Fitting a helical minibinder to a FeoA-like domain

An exposed stretch of protein strand poses an awkward chemical problem. Greasy side chains lie beside charged ones and beside polar backbone groups, so a partner has to cover the former while compensating the latter for any water it displaces. The site considered here, on a ferrous iron transporter FeoA-like domain-containing protein from Rhodospirillaceae, had just this mixture. Every structure, gain, loss and neutral result below is a computational estimate, not a measurement.

The target sequence: MTHLSPQTSQGQTAPVTVRALPLGEAREGDVVRVITFRGGGRAVEELLAAGLTPGRVCSVAGMGPGGAVLVDFEGRRLAIGGNVARDIWVRLVGA

The starting minibinder, 70 residues long: SEEEEDVLDQLPALVFMELIAKGIKRASRKEIKKRIERYVKANPRLKRYFNERILRETIILVQQMLAHMQ

A model of the two together, with the target as the first chain:
């Protein structure tokens, strides 16, 4: 018996369903659009100033130490700390 | 279209942020739909590109976002 993914939050593997998740739960290779920021503070203000604003399309380039996430958008690469990445709501995009 | 995708970014954010600001942790599909319709009615840009797909997908996204907060 192969272990099926225990990912209860995945719910379904069908590709046609929209998925919202914290950016910190995205996987390398995912393409996402930013929905909103759950929290505030200096880190969020810095991300907004860097151009990571609601509606931005990003690709997840990788995961870093401490749960950090690397994202690429508009020819830029930005490292987002793990604690902040959990507060960024994104949606997966189909292609 | 890109305009539809922009609406699908904005509507879930508006509804979700209103619900959490009011301390609402669960919302029925009907309650979410009513809030969506209110935002769309109040915002001509949203109304211009609003459609049945956007309605359905926004409800799903808001419910997913609320569920993650549990």
């Amino acid at each position: 018996m192969t272990h099926l993914s225990p990912q209860t939050s995945q719910g379904q593997t069908a590709p046609v369903t929209v998925r919202a998740l914290p950016l910190g739960e995205a996987r390398e290779g995912d393409v996402v659009r930013v929905i909103t920021f759950r929290g505030g503070g200096r880190a969020v203000e810095e991300l907004l100033a860097a151009g990571l604003t609601p509606g931005r399309v990003c690709s997840v380039a990788g995961m870093g130490p401490g749960g950090a996430v690397l994202v690429d958008f508009e020819g830029r690469r930005l490292a987002i700390g793990g604690n902040v990445a959990r507060d960024i709501w994104v949606r997966l995009v189909g292609a | 279209s890109e305009e539809e995708e922009d609406v699908l970014d904005q509507l879930p954010a508006l509804v979700f942020m209103e619900l959490i600001a009011k301390g609402i942790k669960r919302a029925s599909r009907k309650e979410i739909k009513k809030r969506i319709e209110r935002y769309v009615k109040a915002n001509p840009r949203l109304k211009r590109y609003f459609n049945e797909r956007i309605l359905r997908e926004t409800i799903i996204l808001v419910q997913q976002m609320l569920a993650h907060m549990q």

The binder's first helix faced target R33, I35, T36, W89 and R91. Its fourth helix ran along target V18, R19 and A20 and reached toward P22 and E25. Each variant was compared with the reference, meaning the best design so far, which at first was the starting sequence. All swaps were in the binder.

The first variant was E2Q+L61F. Binder E2 had formed a salt bridge with target R33, while L61 had rested against target V18, R19, A20 and R91. The pair was predicted to diminish binding sharply. The variant could not be placed reliably on the target, so its contacts were unknown. Either the lost charge or the bulky ring might have been responsible.

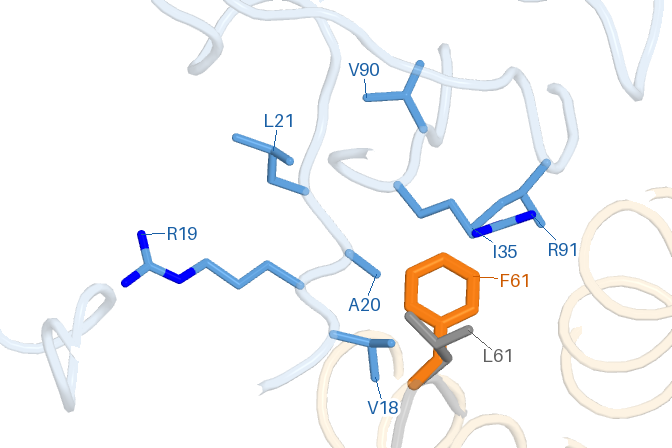
L61F laid onto the earlier design's pose near target V18, R19, A20 and R91, with the old side chain gray, the new one orange and target residues blue. Each close-up shows one of several predicted models, with close polar atoms joined by dashes; a bond that most other predictions lack is treated as absent in the text.

Q64V+H68Y changed the end of the fourth helix. Binder Q64 had hydrogen-bonded to the backbone of target V18 and A20 and touched R19; H68 had lain against target P22 and W89 and hydrogen-bonded to E25. This was predicted to be severely damaging, and no dependable pose emerged. Valine cannot reproduce the hydrogen bonds of glutamine's amide, although this pair alone could not assign blame.

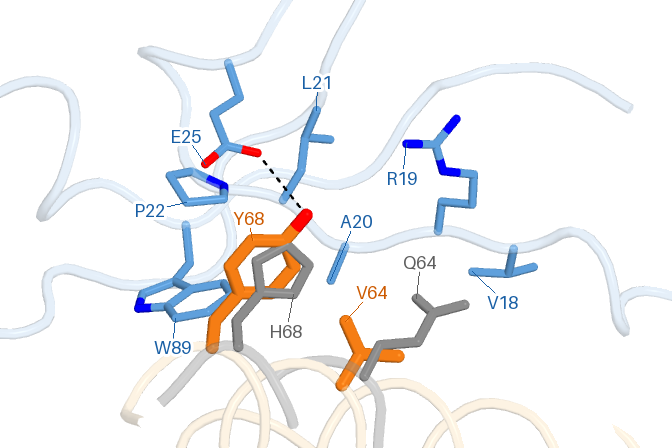
Q64V+H68Y with target V18, R19, A20, P22, E25 and W89.

E2N+Q64M replaced both the acid paired with target R33 and the glutamine bonded to the target backbone. Binding was predicted to diminish greatly, and the placement was uncertain. Methionine has about the reach of glutamine but lacks its amide, and asparagine carries no charge, so polar anchors may have been lost on both helices.

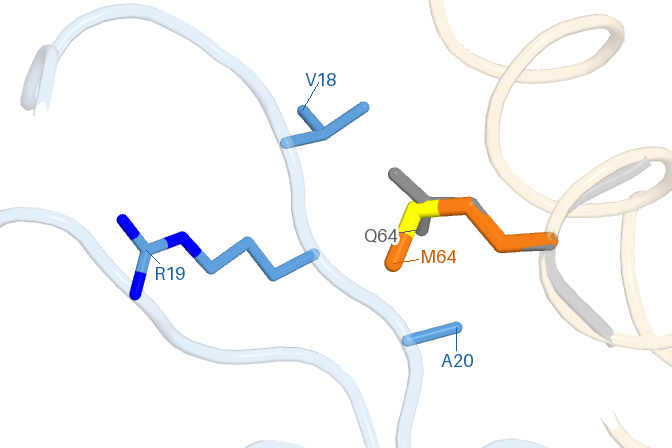
Q64M laid onto the earlier design's pose beside target V18, R19 and A20.

In D6A+Q64M, the same methionine accompanied a swap at binder D6, another salt-bridge partner of target R33. The combination was predicted to be damaging, again without a trustworthy pose. Q64M was common to this variant and the previous one, which made it a suspect, but each had also removed an acid.

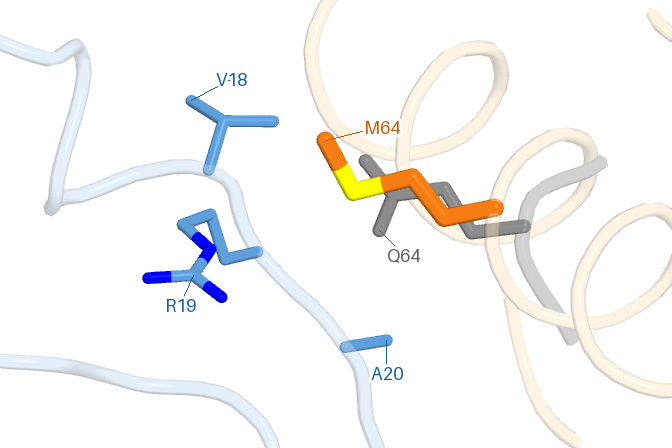
Q64M next to target V18, R19 and A20.

Next came D9H+L61N. Binder D9 had bridged target R33 and R91 and brushed G55, and L61 had covered the patch around target V18 and A20. A large loss of binding was predicted, with no clear docking arrangement. A mostly neutral histidine is a poor substitute for an acid between arginines, and asparagine puts a polar group on a greasy surface. Either could have mattered.

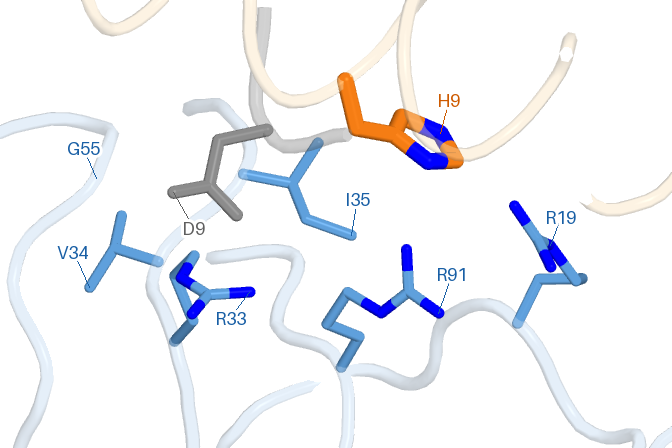
D9H among target R33, I35, G55 and R91.

E2D+L61I kept the chemical class of both the glutamate paired with target R33 and the leucine lying over V18 and A20. It was predicted to diminish binding, and the complex could not be modelled with confidence. Aspartate has a shorter reach and isoleucine branches closer to the backbone, so geometry may have counted at one position or both.

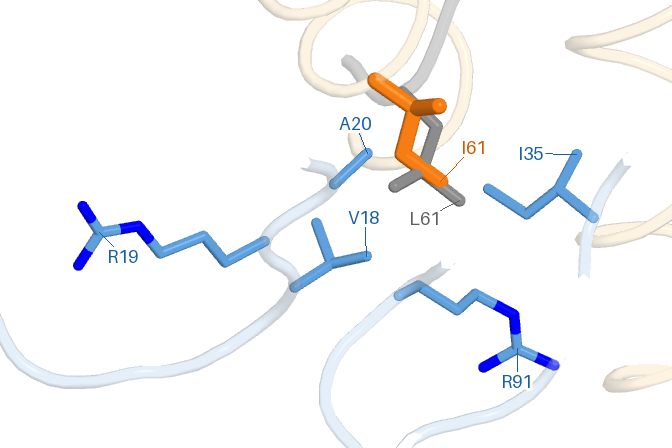
L61I with target V18, R19, A20, I35 and R91.

L61M altered only the leucine that met target V18, R19, A20 and R91. The swap was predicted to be damaging and left the pose unresolved. Here the cost belonged to position 61 alone. Since methionine is also hydrophobic, the result suggested that leucine's forked shape mattered as well as its greasiness.

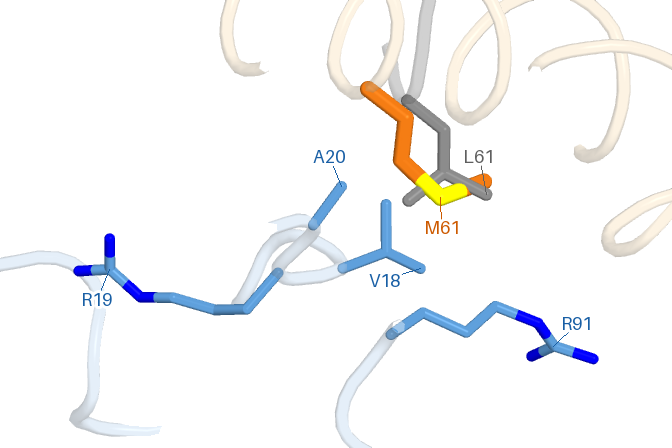
L61M against target V18, R19, A20 and R91.

I60Y concerned the neighboring binder residue, which had touched only target V18. It was predicted to diminish binding steeply, and no reliable placement was found. A long aromatic side chain with a polar tip may have been hard to accommodate where a compact aliphatic one had sat.

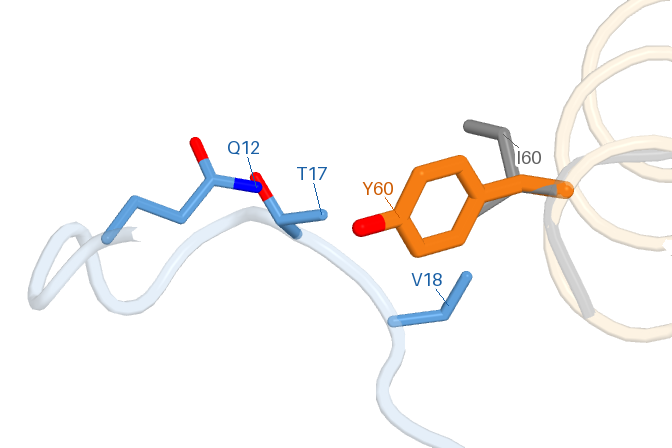
I60Y laid onto the earlier design's pose near target Q12, T17 and V18.

On the first helix, L8W replaced a leucine that had leaned on target R91. Tryptophan was predicted to be damaging, and the binding mode became uncertain. Aromatic rings often stack well with arginine, but this one may have lacked room beside an arginine already engaged by binder E5 and D9.

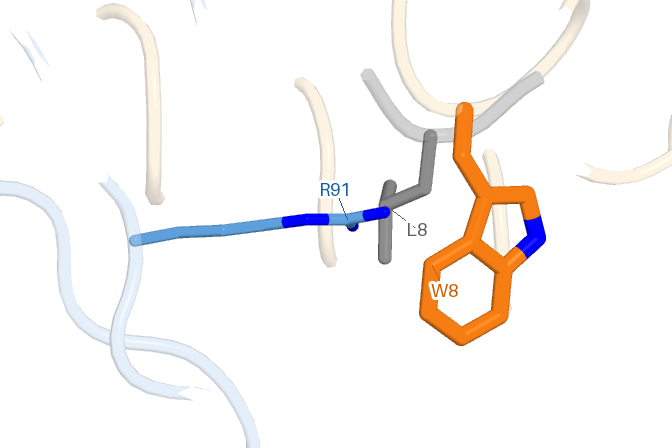
L8W beside target R91.

Q64F changed only the glutamine that had hydrogen-bonded to the backbone of target V18 and A20. The prediction was that it greatly diminished binding, with no credible pose to inspect. Valine, methionine and phenylalanine differ in size, but none can replace the amide's hydrogen bonds. The simplest inference was that the target backbone needed a polar partner here.

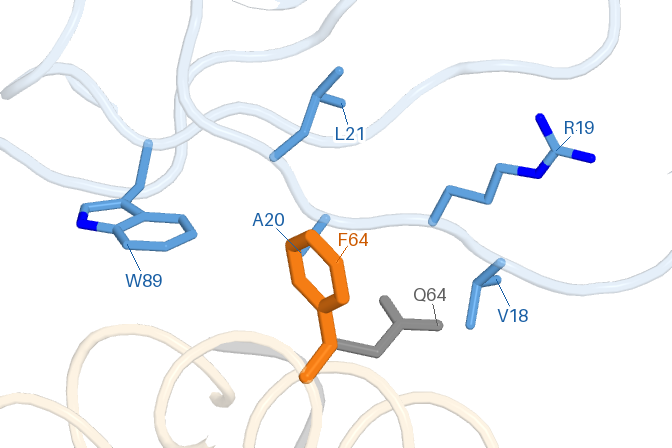
Q64F laid onto the earlier design's pose by target V18, R19, A20 and W89.

M17H exchanged a first-helix methionine that had rested on target T36. It was predicted to boost binding strongly and became the reference. Binder H17 kept that contact and added a hydrogen bond to T36, while binder D9 drew away from target G55. Threonine offers both a methyl group and a hydroxyl, and histidine probably suited it by providing a surface to lie against together with a polar partner.

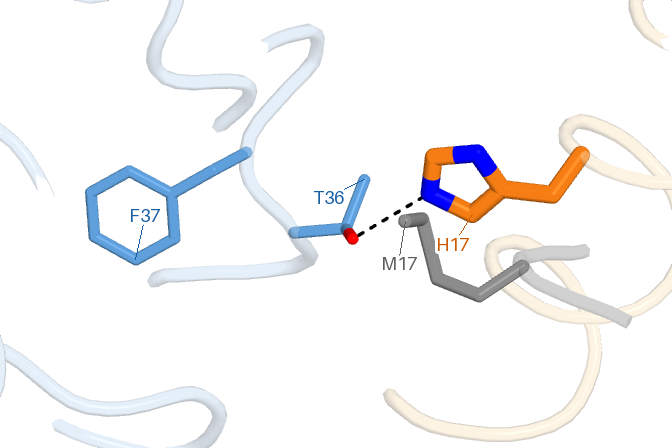
M17H with target T36 and F37.

K30E+L46R, built on this reference, changed residues in the binder's second and third helices, neither in steady contact with the target. The pair was predicted to be highly damaging. The new side chains also stayed off the target. Elsewhere, binder D6 lost its salt bridge to target R33, D9 regained target G55, and binder R53 moved away from the like charge of target R91. These shifts did not clearly explain so large a loss; an effect on the binder's own fold was possible.

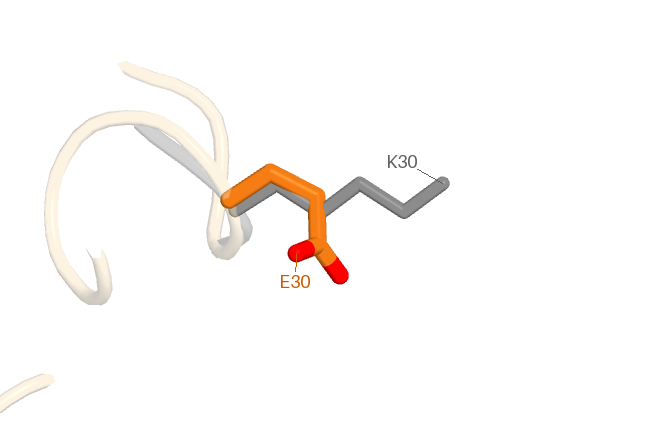
K30E, with no target residue close enough to be drawn.

P12T+I36V combined a swap at binder P12, which had only grazed target I35, with one at binder I36, which had no lasting target contact. Together they were predicted to be highly advantageous, and the variant became the reference, carrying H17 with it. Binder T12 and D9 now both lay against target I35, while V36 remained off the interface. Binder E5 lost a backbone hydrogen bond with target R91, D9 kept its salt bridge to target R33 but no longer nestled against it, and binder R53 moved away from R91. Removing proline may have regularized the first helix and let it settle onto I35, but neither swap was tested alone.

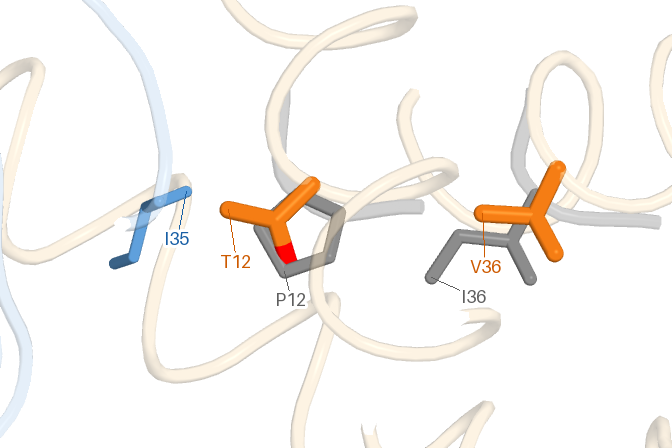
P12T+I36V, with target I35 drawn.

H17M+E57A restored the original methionine and shortened a fourth-helix glutamate. In the reference, binder H17 had touched target T36 and hydrogen-bonded to it and to the F37 backbone, while E57 had touched target V18. The variant was predicted to diminish binding. A57 still reached V18, but M17 shifted to target R38, as did binder I20 and M69. Binder L61 gained target R19, and D9 lost I35. The new contacts apparently did not repay the lost hydrogen bonds, consistent with the earlier M17H result, though E57A may have contributed.

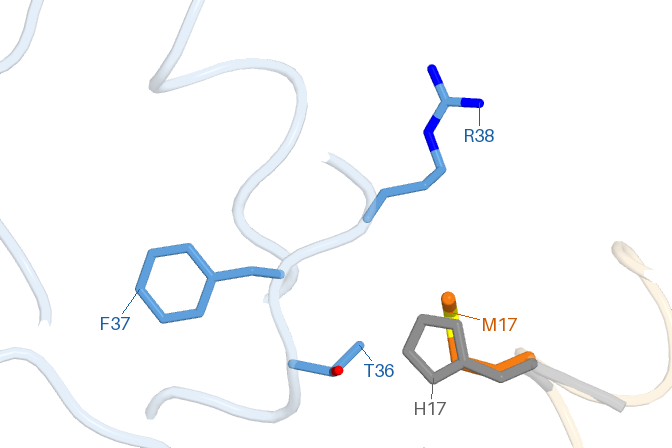
H17M near target T36, F37 and R38.

H68Y was then tried by itself, replacing the histidine that lay against target P22, E25 and W89 and hydrogen-bonded to E25. It was predicted to be tolerated, with no clear gain, so the reference stood. Tyrosine kept those neighbors and added target L21 but lost the hydrogen bond, perhaps an even trade. This pointed to Q64V as the likelier problem in the earlier pair, although the background had since changed.

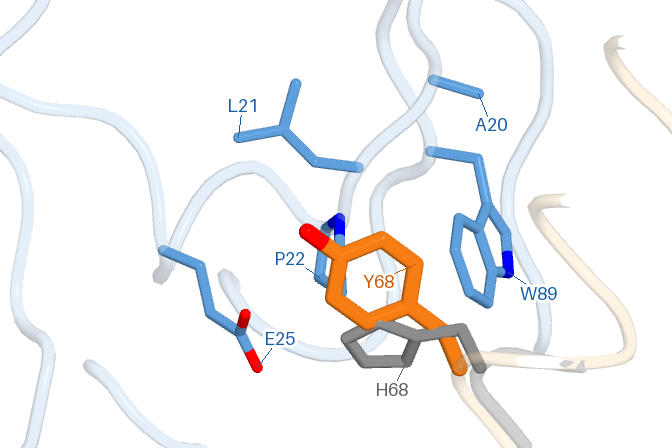
H68Y with target L21, P22, E25 and W89.

H68E put an acid in place of that same histidine, the partner of target E25. Binding was predicted to be essentially unchanged, and the swap was not kept. Binder E68 still touched target P22 and W89, but now sat near the like charge of E25. Near the helix end, water may have screened the repulsion. Both substitutions suggested that the hydrogen bond to E25 was dispensable.

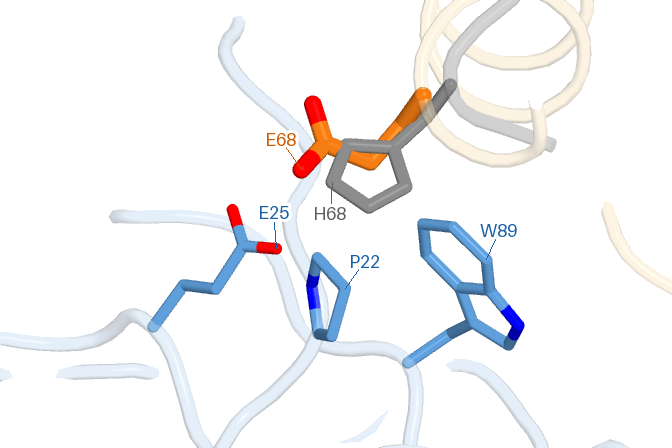
H68E with target P22, E25 and W89.

A13L enlarged a binder alanine that sat against target T36 in the reference. It was predicted to diminish binding severely, and the variant had no well-defined pose. Alanine probably allowed the helix to approach the strand closely, and leucine may have wedged the two apart.

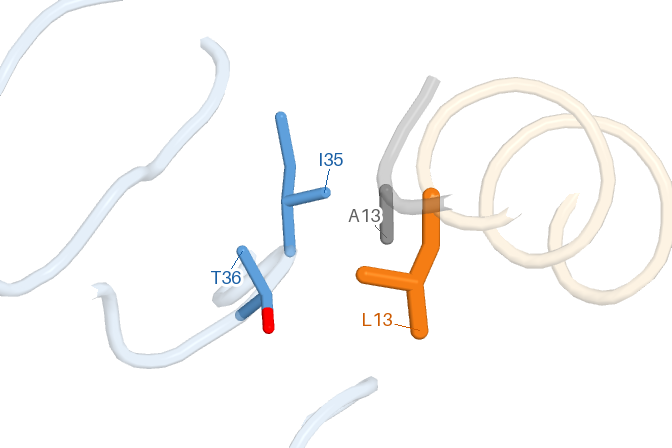
A13L beside target I35 and T36.

The best design overall was therefore the one carrying P12T+M17H+I36V. It was predicted to bind far better than the start, and its interface was modelled with confidence.

The final sequence: SEEEEDVLDQLTALVFHELIAKGIKRASRKEIKKRVERYVKANPRLKRYFNERILRETIILVQQMLAHMQ

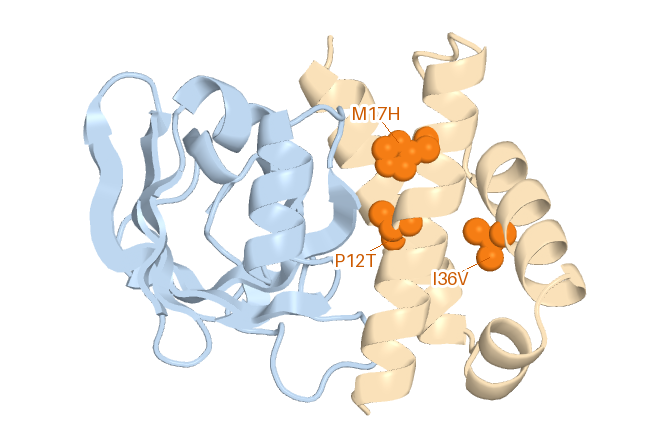
The whole final complex, with the target pale blue, the binder pale orange and side chains that differ from the start as orange spheres.

Taken together, the predictions favored a first helix with acids at binder positions 2, 5, 6 and 9 facing target R33 and R91, although no acid was changed in isolation. Farther along, they favored leucine at 8 against R91, a small alanine at 13, and histidine at 17 to hydrogen-bond with target T36 and the F37 backbone. Threonine at 12 against target I35 was favored in company with valine at 36. Binder F16 and M65 covered target W89 but were never varied.

On the fourth helix, the predictions favored isoleucine at 60 and leucine at 61 over the V18 region of the target, and glutamine at 64 to satisfy the backbone of V18 and A20. Position 68 was permissive, accepting histidine, tyrosine or glutamate. The changes to avoid were bulkier side chains at 8, 13 and 60, even a modest reshaping of L61, hydrophobic replacements for Q64, and the K30E+L46R pair away from the interface. In these models, the target preferred closely fitting aliphatic side chains, with polar groups placed where its backbone and T36 could use them.